Researcher: The site's most distinctive residue is a phenylalanine, the first of three in a row on one strand. The target is a bacterial cytoplasmic protein, and the binder is a nanobody, numbered sequentially.

Target: MGIKELLPIGSVVLLEGGEKKLMIFGIKQTADDVEYDYIGVIYPEGNLGNDQGQFFFQHEDIKEVIFKGYEDDERENFIGRLADFYAKQG

Starting nanobody: QVQLVESVGGLVQPGDSLRLSCAASGPNVDEYVLAWFRQVPGKEREFVSHINSDGTTYYADSVEGRFTISRDSAKRTVYLQMNTLAPEDTAAYYCAAGPDIGIKVLRPPNIDSWGQGTLVTVSS

Backbone model:
Amino acid sequence: MGIKELLPIGSVVLLEGGEKKLMIFGIKQTADDVEYDYIGVIYPEGNLGNDQGQFFFQHEDIKEVIFKGYEDDERENFIGRLADFYAKQG
Amino acid sequence: QVQLVESVGGLVQPGDSLRLSCAASGPNVDEYVLAWFRQVPGKEREFVSHINSDGTTYYADSVEGRFTISRDSAKRTVYLQMNTLAPEDTAAYYCAAGPDIGIKVLRPPNIDSWGQGTLVTVSS
């Protein structure tokens, strides 16, 4: 999946099979040498402290986008720089 | 802290069945998702199945229809009934416990506790 096709942070999603919503707060996060498209927090509770309530997932895990996060020129510039970074890696 | 102990696995022939069990102990065990993962050497741990606190079950596509997960709340034990085993099912099988958020595919970094693993070998 292309970098520019990633959901903006602040997006609220429902994962396959899930009844609990997650709010995306990070993208392209690495855990144990595996890169995940997203990290989210349980909605509406958010971060429960000491990284509790945080979940890594891939775009393919998403069943439904409940709310697409805020987008503006600042976000567009950021995602463009990120896409350029990944393009240089090869 | 939840602790997880798997049963002894085994060496079986293609087409055989095998049942794994995992004893869970610790605070609030009944509120966790209990799951099975497996790992072939040189590969990452792969989701197999999980069962939520309400009894809802989920399976990876590769095992659906052949494997059945169940839990016994009184014994705090989760089971994996593996039917129609094939050589591609050969792996170390791990019991796992994680937060119950009702998702189909659990990703390894989201798991709170892991068992020690038990080897299942299906002869070729």

Modeller: All structures here are computed, and each outcome reflects how a structure prediction model rates the interface, not a measurement. Initially, the binder's CDR3 loop covers the target's Phe55, Phe56 and Tyr36, while its Arg107 forms salt bridges with the target's Glu60 and Asp61.

Researcher: What does Asn110Ala do in CDR3?

Modeller: It is expected to hurt badly. Asn110 lies against the target's Phe55 and hydrogen-bonds to the Phe56 backbone. Alanine has no side-chain amide to bond with, which may explain why no reliable pose emerges.

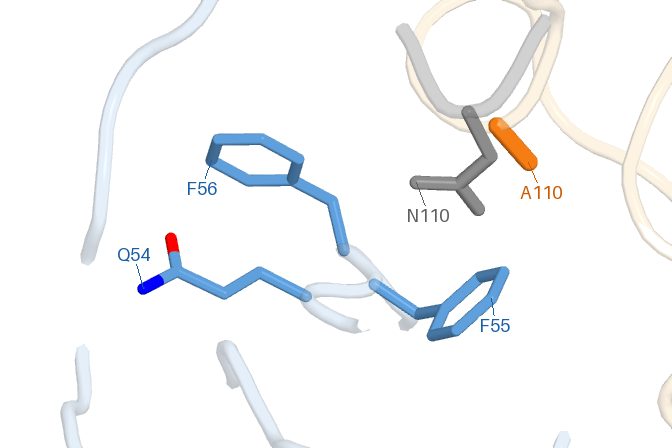
Asn110Ala near the target's Gln54, Phe55 and Phe56, with the old side chain gray, the new one orange and target residues blue. Here and below, any dashes link polar atoms that lie close in one sampled model; the description keeps to bonds found in a majority of the models.

Researcher: And Tyr58Val, in CDR2?

Modeller: The score is essentially unchanged. Tyrosine touches the target's Gly17 and bonds to its backbone, whereas valine makes no lasting contact. New CDR3 contacts, including the target's Glu19 and Phe55, may compensate. The starting design stays.

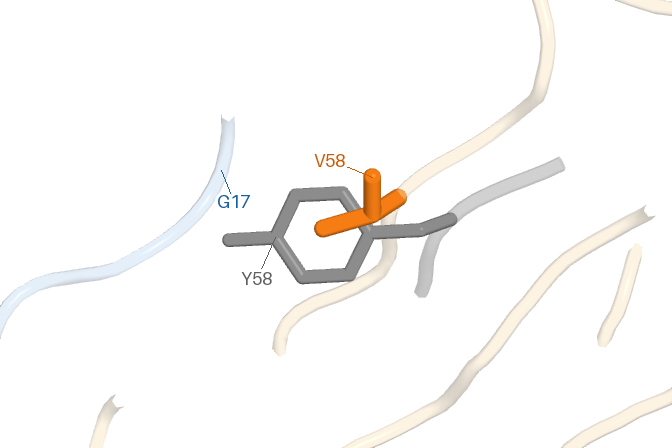
Tyr58Val beside the target's Gly17.

Researcher: What about Lys104Gly in CDR3?

Modeller: That design is more likely to bind, by the model, and becomes the best so far. Lysine rests on the target's Glu16 and pairs with its backbone; glycine only grazes that loop. However, the binder's Gly102 gains backbone hydrogen bonds with the target's Glu19 and Lys20. Glycine's flexibility plausibly lets the two loops fit together.

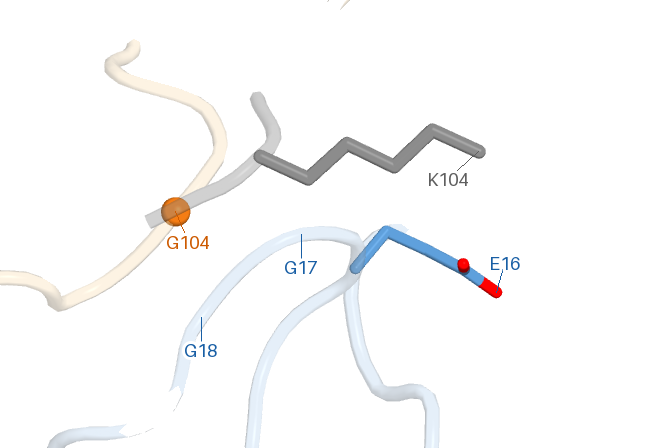
Lys104Gly beside the target's Glu16, Gly17 and Gly18.

Researcher: With that in place, how does Tyr58Leu fare?

Modeller: It is superior by the score and carries forward. Tyrosine here touches only the target's Gly17, while leucine also covers Glu16. Leucine may suit this loop by reaching further than valine with less bulk than tyrosine, though valine's surroundings differed.

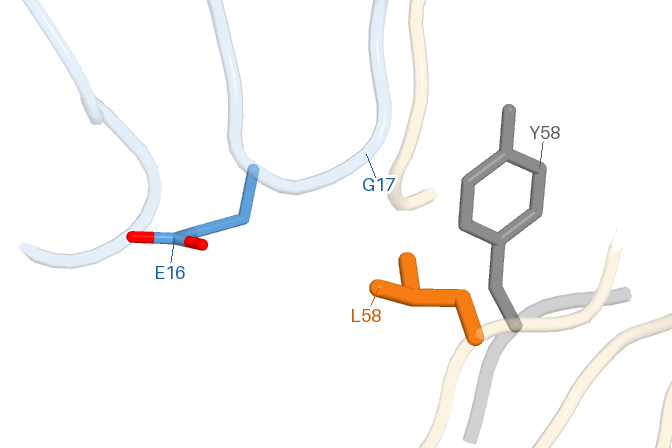
Tyr58Leu beside the target's Glu16 and Gly17.

Researcher: Suppose lysine returns, with Gly104Lys?

Modeller: Binding becomes much less likely, by the model, so glycine stays. Both residues merely brush the target's loop, but with lysine the binder's Leu58 leaves the target's Gly17, and its Val105 loses a backbone bond to the target's Glu16. The larger residue seems to unsettle its neighbours.

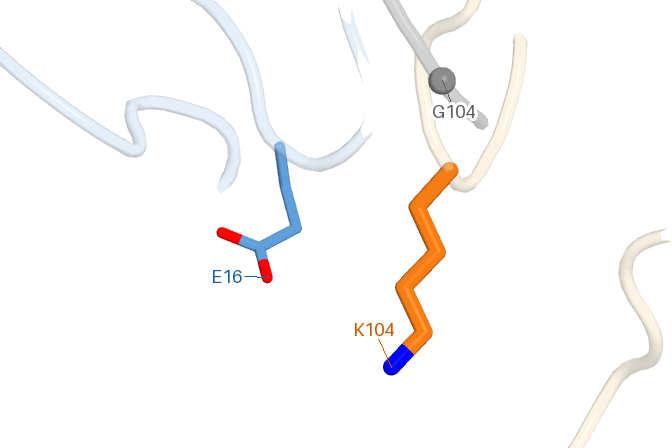
Gly104Lys beside the target's Glu16.

Researcher: How about Leu58Lys, Gly102Tyr, Ile103Arg and Arg107Met together?

Modeller: The design is far inferior by the score and is dropped. It has no dependable pose. Methionine cannot keep Arg107's salt bridges, and arginine brings charge to where Ile103 meets the target's hydrophobic Leu22 and Phe55. Either could matter, but no swap can be singled out.

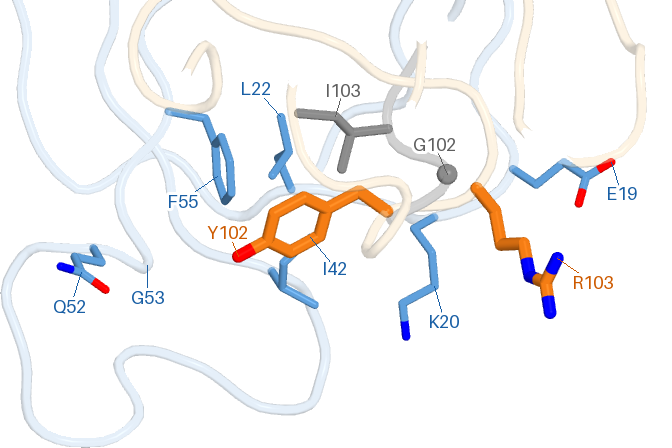
Ile103Arg and Gly102Tyr near the target's Glu19, Lys20, Leu22 and Phe55.

Researcher: And Ile103Gly alone?

Modeller: It is expected to hurt greatly and is not kept. Glycine removes the side chain covering the target's Leu22 and Phe55, and the model finds no convincing placement. In this design, that patch apparently needs isoleucine's cover.

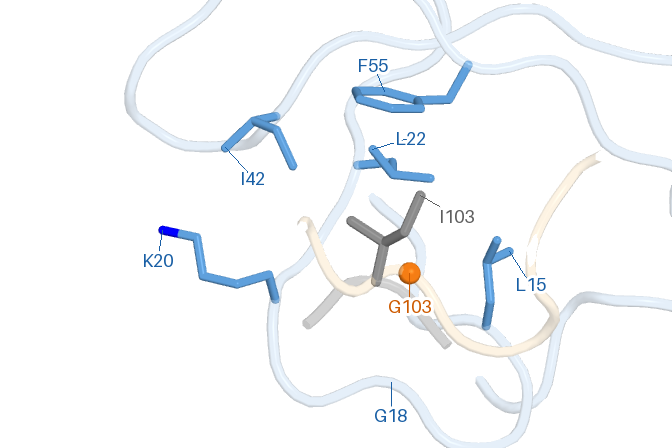
Ile103Gly near the target's Leu15, Leu22, Ile42 and Phe55.

Researcher: What comes of Gly102Asn, Val105Tyr, Arg107His and Pro109Ile?

Modeller: The result is much less likely to bind, by the model, and is set aside. Asn102 keeps its backbone bonds, and Ile109 keeps proline's partners. But Tyr105 loses valine's backbone bond to the target's Glu16, and His107 trades the salt bridges for a hydrogen bond to the target's Asp61. Those losses are plausible causes, though neither is isolated.

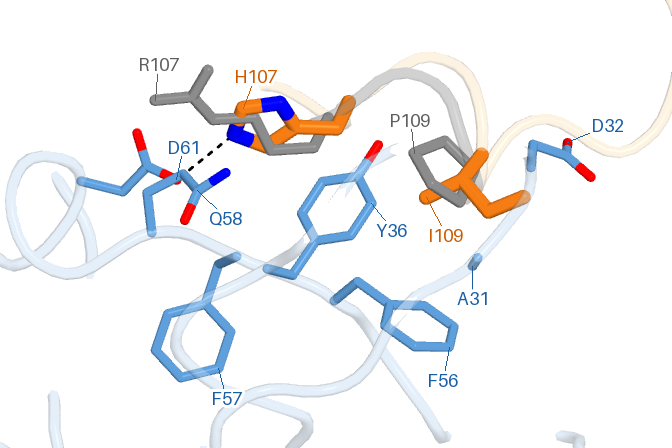
Arg107His and Pro109Ile near the target's Ala31, Tyr36, Phe56 and Asp61.

Researcher: Take Ile103Leu, Gly104Asp, Pro109Ala and Asn110Ser.

Modeller: By the score they are far inferior, and none is kept. No trustworthy pose results. Alanine offers less surface than proline to the target's Ala31, Tyr36 and Phe56, serine may fall short of the Phe56 backbone, and aspartate adds negative charge near the target's Glu16. Any of these might contribute.

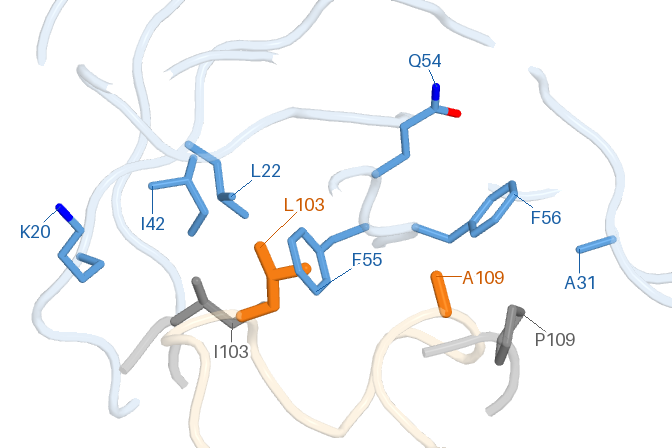
Ile103Leu and Pro109Ala near the target's Leu22, Ala31, Phe55 and Phe56.

Researcher: What of Pro99Leu, Gly102Ser, Pro109Ala and Asn110Gln?

Modeller: This set is expected to hurt severely, so it is discarded. The binder's placement is again uncertain. Pro99 hardly reaches the target, but Pro109 and Asn110 both meet its aromatic strand. Glutamine retains an amide, though its extra length may misplace it.

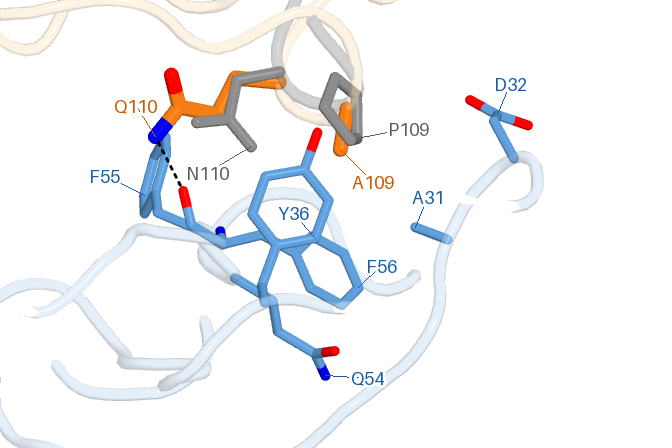
Pro109Ala and Asn110Gln near the target's Ala31, Tyr36, Phe55 and Phe56.

Researcher: And Leu58Lys, Pro99Val, Pro109Ala and Asp112Leu?

Modeller: The model makes binding far less likely, and the best design so far stands. Without a credible pose, the new contacts are unknown. Leu58's fit against the target's loop may be lost, and replacing two prolines could loosen CDR3. Pro109Ala recurs in poorly rated designs, but never alone.

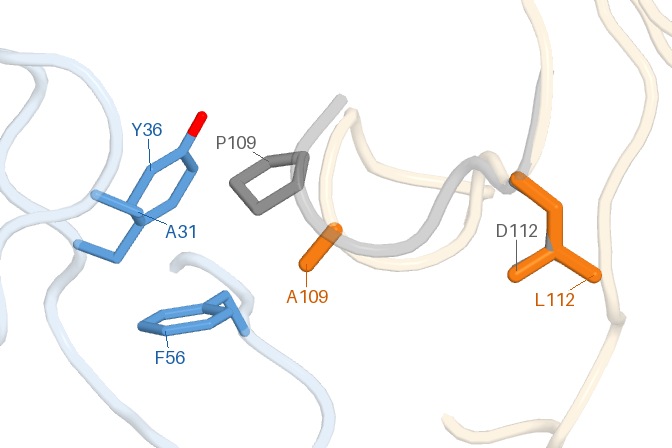
Pro109Ala and Asp112Leu, with the target's Ala31, Tyr36 and Phe56.

Researcher: What does Asp100Pro do in CDR3?

Modeller: It is inferior by the score, so aspartate stays. Neither residue holds a contact with the target. Proline may reshape the loop, and the binder's Asp54 now sits near the target's like-charged Glu19, which could be unfavorable.

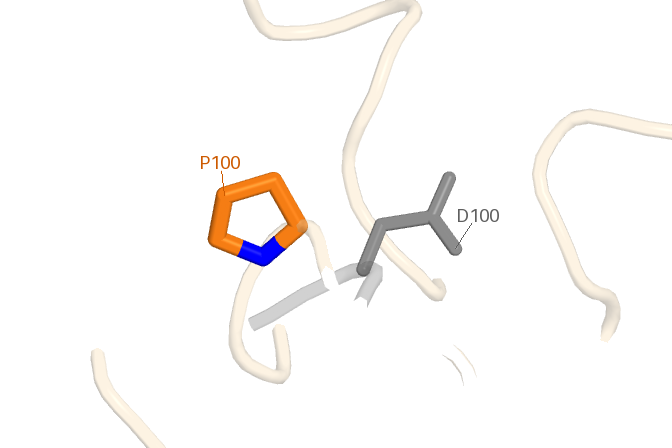
Asp100Pro, with no target residue close enough to draw.

Researcher: How about Asp112Leu by itself?

Modeller: It is expected to make little difference and is not adopted. Aspartate has no stable partner, while leucine reaches the target's Gln52. That polar neighbour probably offers little to a hydrophobic side chain.

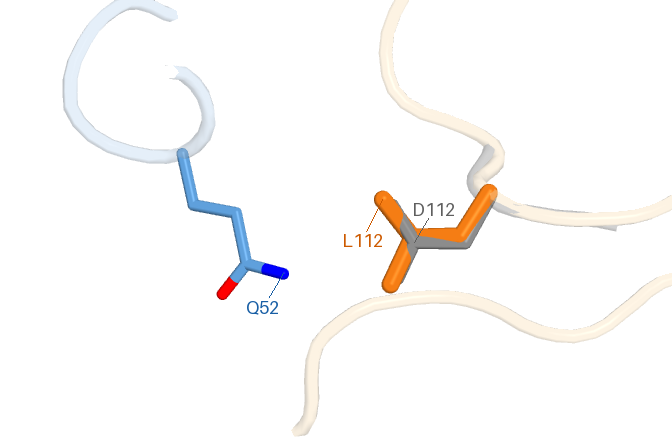
Asp112Leu beside the target's Gln52.

Researcher: What about Asp54His, Gly98Thr, Ile103Gly and Val105Arg?

Modeller: Together they are expected to help, giving a new best design so far. In CDR2, His54 hydrogen-bonds to the target's Glu19, where aspartate had no partner, and the binder's Asn52 joins in. Arg105 keeps valine's backbone bond to the target's Glu16 and adds a salt bridge to its Asp61. Thr98, like the glycine before it, makes no regular contact.

Gly103 only skims the target's Leu22 and Phe55, but the binder's Leu106 now rests on Phe55. That may be why losing isoleucine is tolerated here, although credit belongs to the whole set.

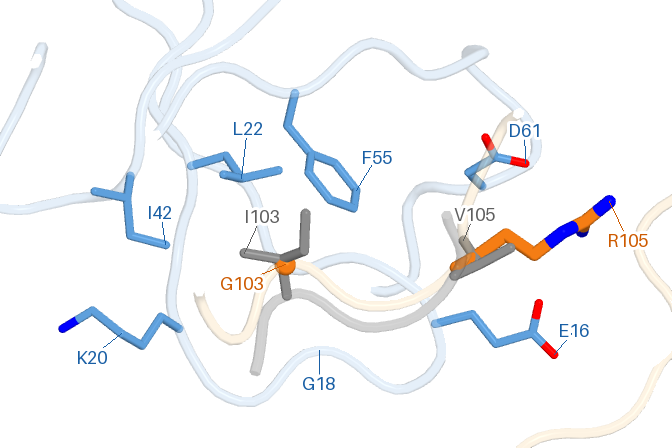
Val105Arg and Ile103Gly near the target's Glu16, Leu22, Phe55 and Asp61.

Researcher: On this design, what does Gly104Lys do?

Modeller: It is far inferior by the score, so glycine remains. Glycine sits lightly against the target's Glu16 to Gly18 loop, whereas lysine forms a salt bridge with its Glu60 in a different pose. The added charge pair apparently cannot make up for the original fit.

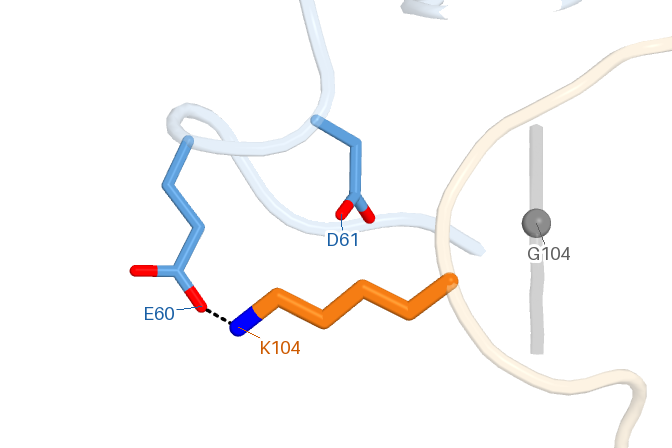
Gly104Lys near the target's Glu60 and Asp61.

Researcher: And Asp100Pro here?

Modeller: The design is much less likely to bind, by the model, and is not kept. Asp100 now lies near the target's Glu19, so removing its charge looks attractive, yet the pose becomes unreliable. The contacts don't explain this; proline's restricted backbone may be responsible both times.

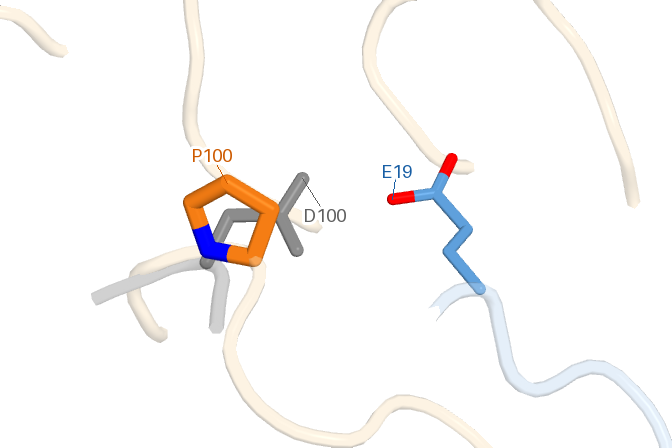
Asp100Pro near the target's Glu19.

Researcher: Which design is best overall?

Modeller: The one carrying Asp54His, Tyr58Leu, Gly98Thr, Ile103Gly, Lys104Gly and Val105Arg. It is far superior to the start by the score, with a confidently predicted interface.

Final nanobody: QVQLVESVGGLVQPGDSLRLSCAASGPNVDEYVLAWFRQVPGKEREFVSHINSHGTTLYADSVEGRFTISRDSAKRTVYLQMNTLAPEDTAAYYCAATPDIGGGRLRPPNIDSWGQGTLVTVSS

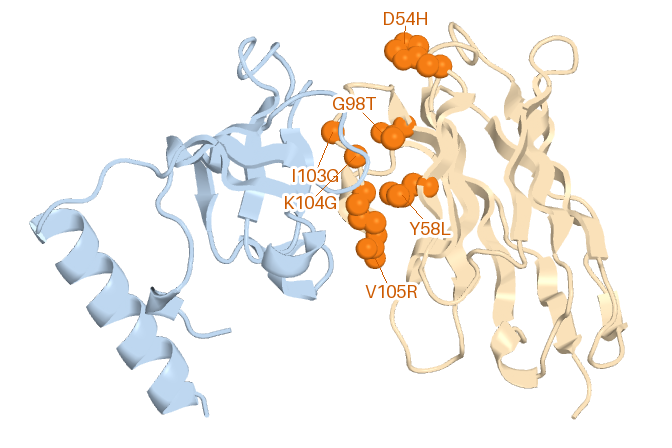
The final complex, with the target pale blue, the binder pale orange and side chains differing from the start as orange spheres.

Researcher: So what does this target want from a binder?

Modeller: The predictions favor covering its aromatic patch of Tyr36, Phe55 and Phe56 with the binder's nonpolar Ile101, Leu106 and Pro109, while Asn110's amide bonds to the target's backbone. The target's acidic Glu60 and Asp61 suit arginines at binder positions 105 and 107. Its Glu16 to Lys20 loop suits backbone pairing from binder positions 102 and 105, glycine at 104, leucine at 58, and hydrogen-bonding side chains at 52 and 54. Several of these preferences rest on contacts or grouped swaps alone.

The predictions argue against alanine at 110, lysine at 104, proline at 100, and stripping the side chain from 103 without compensating changes.